Biochemist: The target is a GNAT family acetyltransferase from Methylobacter.

Target sequence: MMALSIAKAEKQDAEQIAALANAAYRGESSKQGWTTEADLLAGRRTETEEILRLIATDDSMFLLCKDGAELVGSVHLQKQADLVCLGMLAVRPSLQGRGVGKQLLLAAELAAQETWDVGKSVMTRHRMQA

Starting minibinder: MTKEELIAEFNRFVAEARAELAAGASEAVKRRFRYDLVDFIDRMQSDAEQRKFFPEIYALMEEVNQ

The predicted pose of the binder on its target:
Amino acid sequence: MMALSIAKAEKQDAEQIAALANAAYRGESSKQGWTTEADLLAGRRTETEEILRLIATDDSMFLLCKDGAELVGSVHLQKQADLVCLGMLAVRPSLQGRGVGKQLLLAAELAAQETWDVGKSVMTRHRMQA
Amino acid sequence: MTKEELIAEFNRFVAEARAELAAGASEAVKRRFRYDLVDFIDRMQSDAEQRKFFPEIYALMEEVNQ
């Protein structure tokens, strides 16, 4: 039985977030034309240091979806004036098709309201791998 | 649901969403469209032929963001 929970990331989560993003990225076909060959050939990966920086940045956070102790999804929130930018949505490939991405977006909207008192959101197209 | 049925559902959704946006969709309606678009990505991403709809999904997301 899945016991999904959603919570704000802390710095010790950064390595798992990077691993999840990279797994989700590789699970989607490169034939979409959205990802350039340069990105793929460079071995492009989300680095732990990038995630650490984003966690440490004011007005920036990650929300994590876990099944028990296992990280199965994440989304990045960035406050920009009176709105929140949602992006870097990643869901473990084995759990895709189960609505985890949608649940993360719902939670992100609530978290933005609670944390920053913003009610307007936009979804960036960067790495929308649900 | 079959691949053909999912594609048909997506096409109906796109038509409805664009009509609602042209009519001045509220922020609440736009939020629901973003959720639906992410749900379509989730349902389509495992199949190479269905991933061909991703450019249209992304274009519609930009329309919703406005």

Structural biologist: All structures and outcomes here are computed, with each effect inferred by comparing predicted interfaces rather than measured.

Biochemist: The first trial is p.Arg34Ile, in the binder's second helix. The arginine hydrogen-bonds to target Ser121. What happens?

Structural biologist: A large predicted gain, so this becomes the incumbent. The isoleucine only grazes target Leu105, but the binder shifts, and its Tyr35 gains hydrogen bonds to target Leu106 and Glu109. Removing the long, charged side chain probably lets the helix settle better.

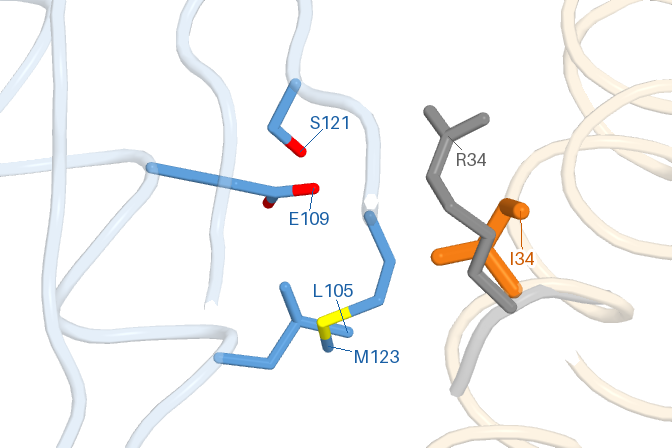
The p.Arg34Ile substitution near target Leu105 and Ser121, with the old side chain gray, the new one orange and target residues blue. Each close-up shows one of several predicted models, with close polar atoms joined by dashes; the discussion ignores those that don't recur across predictions.

Biochemist: What about p.Val38Asp? That valine rests against target Gly101 and Leu105.

Structural biologist: It is predicted to be severely damaging, and no reliable complex emerges. Burying a carboxylate against this nonpolar patch is probably too costly.

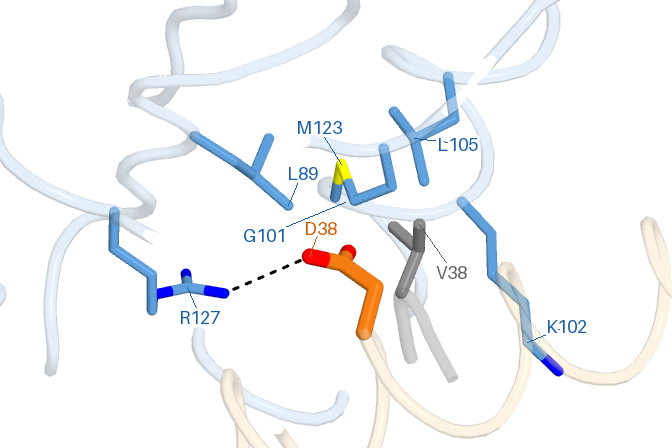
The p.Val38Asp substitution with target Gly101 and Leu105.

Biochemist: Next come p.Asp36Glu and p.Asp42Glu. Asp36 just brushes target Lys102, while Asp42 touches target Val91 and Gly101 and hydrogen-bonds to the backbone of Gly97 and Gly101.

Structural biologist: The pair ranks better and is carried forward. Glu36 forms a salt bridge with target Lys102, and Glu42 keeps those backbone bonds while reaching target Gln96. Extra length plausibly helps, though neither substitution can be credited alone.

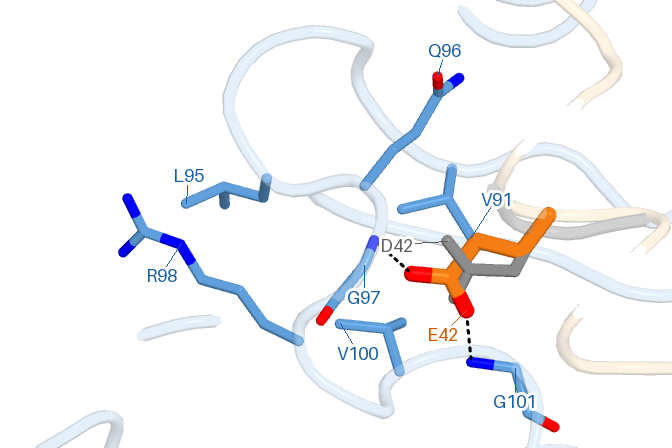
The p.Asp42Glu substitution with target Val91, Gln96, Gly97 and Gly101.

Biochemist: And p.Glu42Gln, at the residue bonding to those target glycines?

Structural biologist: The calculation strongly disfavors it and finds no dependable placement. Glutamine is nearly the same size, so the charge likely matters: backbone NH groups in a glycine-rich loop make a good site for an anion.

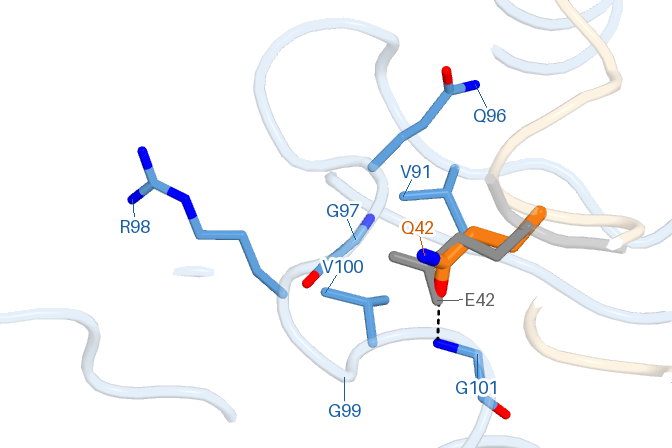
The p.Glu42Gln substitution beside the target stretch from Gln96 to Gly101.

Biochemist: Consider p.Arg31Phe with p.Tyr35Val. Arg31 forms a salt bridge with target Glu109. Tyr35 lies along target Lys102, Leu105, Leu106 and Glu109, hydrogen-bonding to the last two.

Structural biologist: A large predicted loss. The binder shifts, with Phe31 meeting target Leu86, Leu105 and Glu109, and Val35 no longer reaching Glu109. The new nonpolar contact apparently cannot replace the salt bridge and hydrogen bonds.

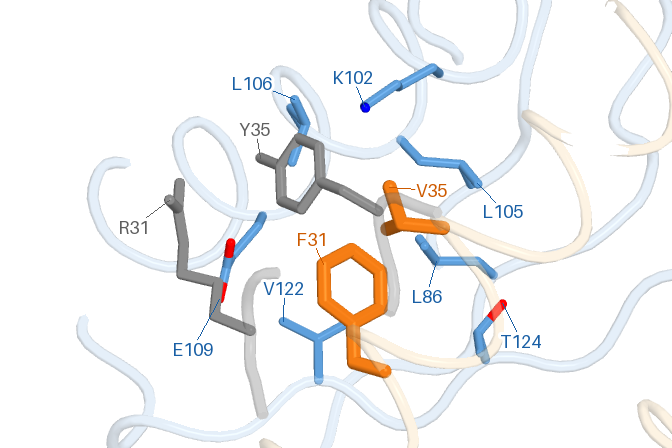
The p.Tyr35Val and p.Arg31Phe substitutions with target Leu86, Leu105, Leu106 and Glu109.

Biochemist: How do p.Arg43His and p.Gln45Ile fare? Arg43 touches target Gly97. Gln45 nestles against target Ala24, Tyr25 and Ala90, hydrogen-bonding to Gln96 and the backbone of Leu89 and Val91.

Structural biologist: They rank far worse, without a trustworthy binding mode. Isoleucine cannot make glutamine's side-chain hydrogen bonds, which is a likely cause, but the histidine may contribute.

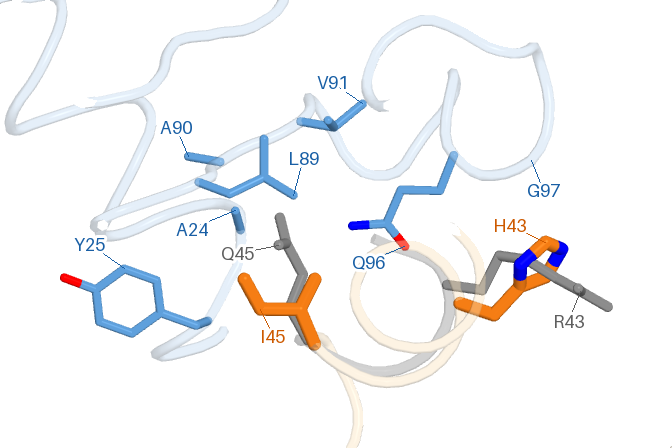
The p.Gln45Ile and p.Arg43His substitutions with target Tyr25, Leu89, Val91, Gln96 and Gly97.

Biochemist: In the binder's third helix, take p.Tyr58Asp, p.Met61Phe and p.Val64Ile. Tyr58 contacts target Thr124 and Arg125, Met61 contacts target Met123, and Val64 has no consistent partner.

Structural biologist: They are predicted to be tolerated, without displacing the incumbent. Phe61 covers target Met123 and Thr124, and Ile64 meets Val122, but Asp58 only skims Arg125 and His126. Gains and losses may cancel.

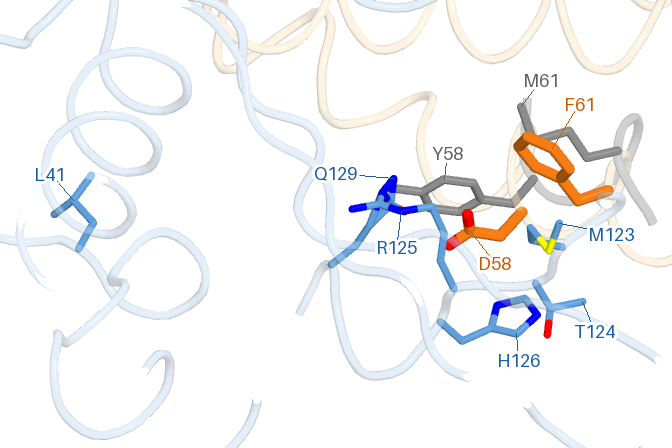
The p.Tyr58Asp and p.Met61Phe substitutions with target Met123, Thr124, Arg125 and His126.

Biochemist: And p.Met61Phe alone, replacing the methionine against target Met123?

Structural biologist: It ranks about level, so the incumbent stays. The ring touches the same residue, suggesting either hydrophobic side chain serves.

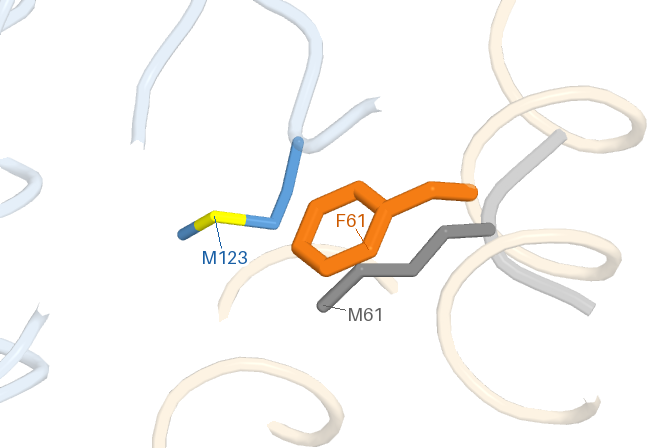
The p.Met61Phe substitution beside target Met123.

Biochemist: Now p.Gln45Glu with p.Tyr58Arg. The glutamine bonds to target Leu89, Val91 and Gln96, and the tyrosine leans on target Thr124 and Arg125.

Structural biologist: This is predicted to be very damaging, leaving the docking uncertain. Glutamate loses the amide's hydrogen-bond donor, and arginine brings positive charge near target Arg125. Either could be responsible.

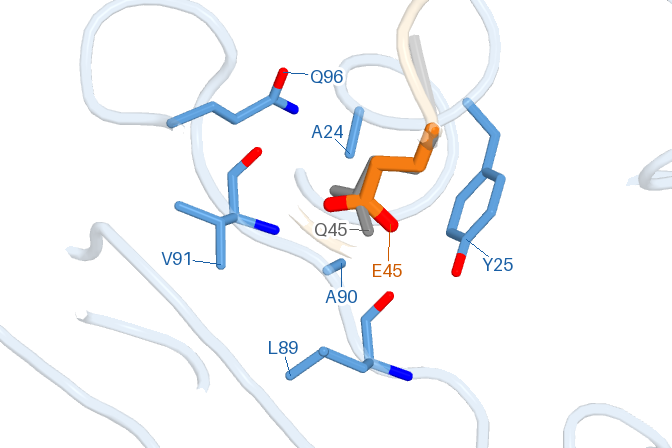
The p.Gln45Glu substitution, with the variant overlaid on the earlier design's pose, near target Tyr25, Leu89, Val91 and Gln96.

Biochemist: What of p.Tyr35His and p.Glu36Asp? Tyr35 spans the target helix from Lys102 to Glu109, and Glu36 pairs with target Lys102.

Structural biologist: They are heavily disfavored by the calculation. His35 retains only target Leu105 and Leu106, without the hydrogen bonds, and Asp36 hardly reaches Lys102. Both side chains seem too short.

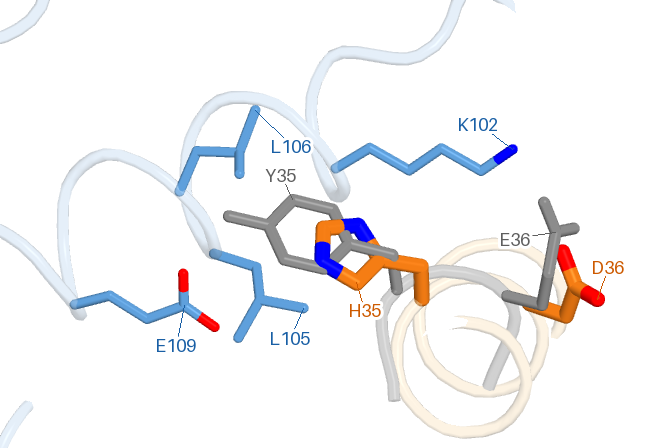
The p.Tyr35His and p.Glu36Asp substitutions with target Lys102, Leu105, Leu106 and Glu109.

Biochemist: Then p.Glu36Tyr with p.Arg51Gly. Glu36 has that salt bridge, and Arg51 lies against target Tyr25 and bonds to its backbone.

Structural biologist: Much worse in the ranking, with no credible arrangement. Both polar anchors are removed, and glycine may also loosen the binder's third helix. Their shares cannot be separated.

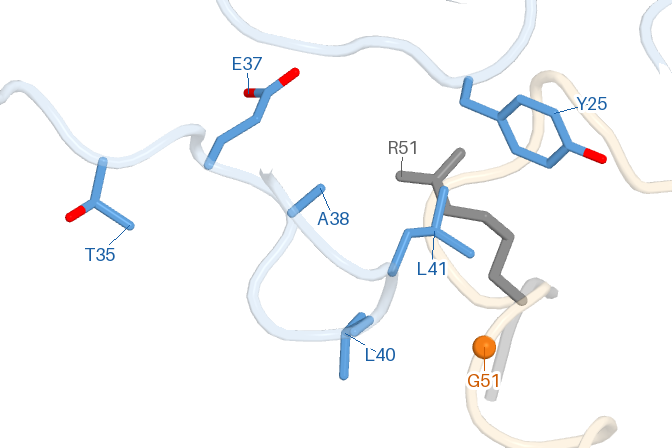
The p.Arg51Gly substitution near target Tyr25, Leu40 and Leu41.

Biochemist: Does p.Gln50Leu matter? The glutamine has no lasting contact with the target.

Structural biologist: It is predicted to be neutral and is not kept. The leucine finds no stable partner either.

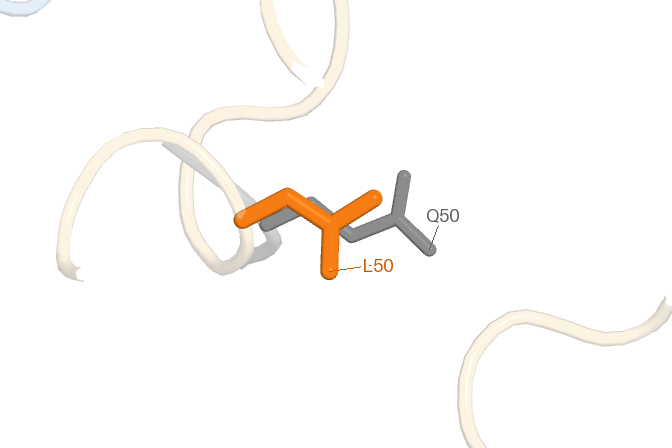
The p.Gln50Leu substitution, with no target residue close enough to draw.

Biochemist: Suppose p.Ala15Glu joins p.Tyr58Asp and p.Met61Phe. Ala15, in the first helix, has no regular target contact, while the others sit along target Met123 to Arg125.

Structural biologist: The ranking hardly moves, and the incumbent holds. Glu15 stays clear of the target, Asp58 hydrogen-bonds to target His126, and Phe61 meets Thr124. Binder Phe54 loses target Leu41, so this looks like an even exchange.

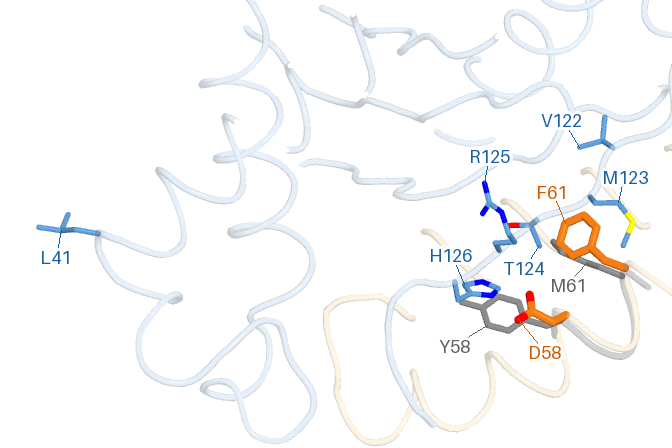
The p.Tyr58Asp and p.Met61Phe substitutions with target Leu41, Thr124 and His126.

Biochemist: And p.Tyr58Met, replacing the ring against target Thr124 and Arg125?

Structural biologist: Predicted to be tolerated, though not adopted. Methionine still touches target Arg125, so the ring appears dispensable.

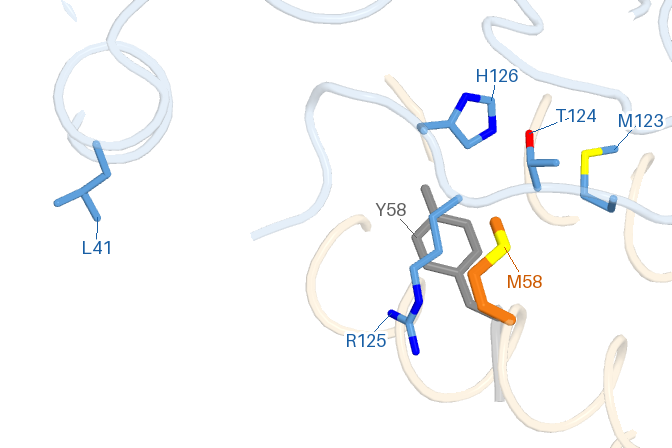
The p.Tyr58Met substitution near target Thr124 and Arg125.

Biochemist: Next, p.Gln50Leu, p.Tyr58Asp and p.Met61Phe together. Gln50 lacks a steady partner, Tyr58 touches target Thr124 and Arg125, and Met61 touches target Met123.

Structural biologist: The combination is predicted to be advantageous and becomes the incumbent. Asp58 forms a salt bridge with target Arg125, and Phe61 lies against Thr124 and Arg125. That pairing may explain the gain, but the same two substitutions brought none in other company. Leu50 still has no steady contact, so its role is unexplained.

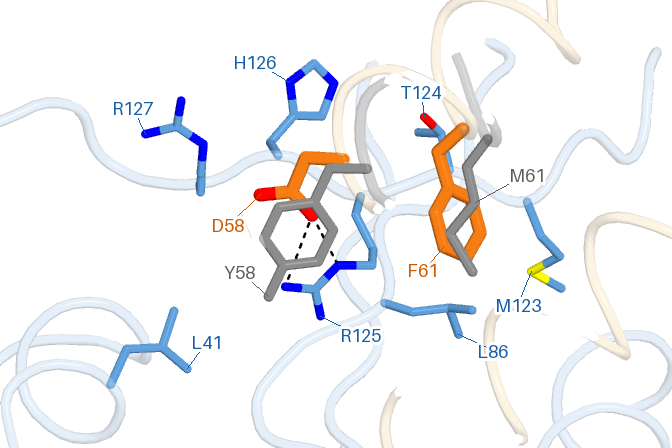
The p.Tyr58Asp and p.Met61Phe substitutions with target Thr124 and Arg125.

Biochemist: What about p.Tyr35Met, p.Ile41Trp and p.Glu42Asp? Tyr35 bonds to target Leu106 and Glu109, Ile41 touches target Leu89 and Arg125, and Glu42 bonds to target Gly97 and Gly101.

Structural biologist: A substantial predicted loss. Met35 lacks the hydrogen bonds, Trp41 extends to target Tyr25, and Asp42 bonds to Gly97 and Arg98. The binder shifts, and its Glu36 loses target Lys102. Tryptophan's bulk may displace the helix, but no single cause is isolated.

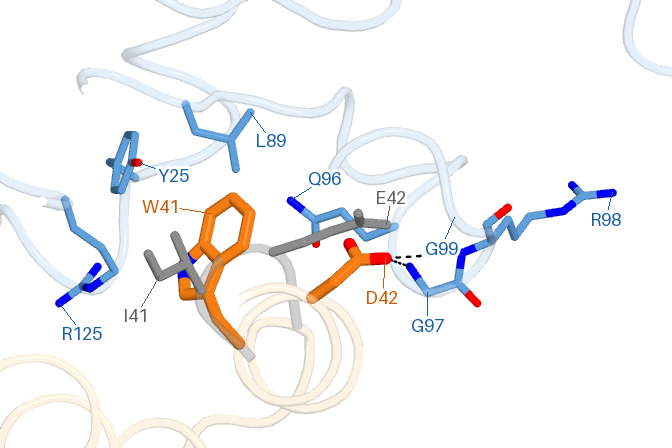
The p.Glu42Asp and p.Ile41Trp substitutions with target Tyr25, Leu89, Gly97, Arg98 and Arg125.

Biochemist: And p.Ile34Phe? The isoleucine lightly touches target Leu105 and Met123.

Structural biologist: It ranks worse. Phenylalanine makes fuller contact with target Leu105, Met123 and Thr124, so the contacts do not explain the loss. Like the original arginine, it may be too large here.

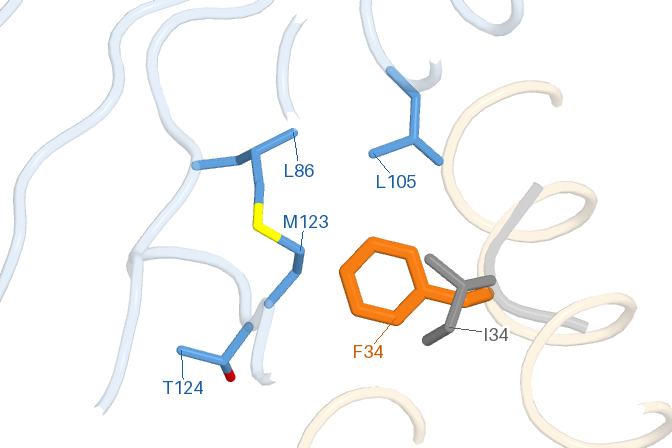
The p.Ile34Phe substitution with target Leu105, Met123 and Thr124.

Biochemist: Which design comes out best?

Structural biologist: The one carrying p.Arg34Ile, p.Asp36Glu, p.Asp42Glu, p.Gln50Leu, p.Tyr58Asp and p.Met61Phe. It ranks far above the start, with a confidently predicted interface.

Final sequence: MTKEELIAEFNRFVAEARAELAAGASEAVKRRFIYELVDFIERMQSDAELRKFFPEIDALFEEVNQ

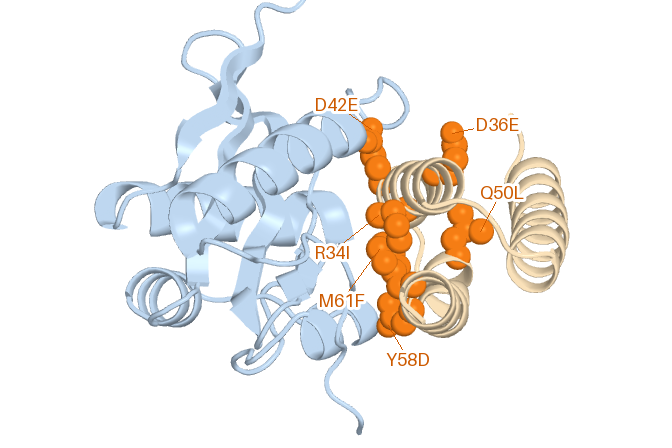
The whole final complex, with the target pale blue, the binder pale orange and side chains that differ from the start as orange spheres.

Biochemist: So what does this target want from a binder?

Structural biologist: The predictions favor an interface carried mainly by the binder's second helix. The clearest preferences are a carboxylate at 42 for the target's Gly97 to Gly101 backbone, nonpolar valine at 38 against target Leu105, and compact isoleucine at 34.

Combined substitutions suggest keeping Tyr35 and Arg31 for target Glu109, Glu36 long enough to reach target Lys102, the Gln45 amide for target Leu89, Val91 and Gln96, and Arg51 for target Tyr25. Positions 58 and 61 are more permissive, with aspartate and phenylalanine beside target Arg125 favored when Leu50 is present.

The calculations argue against an acid at 38, a neutral amide at 42, long or bulky residues at 34, and combinations that strip hydrogen bonds from 35 or 45.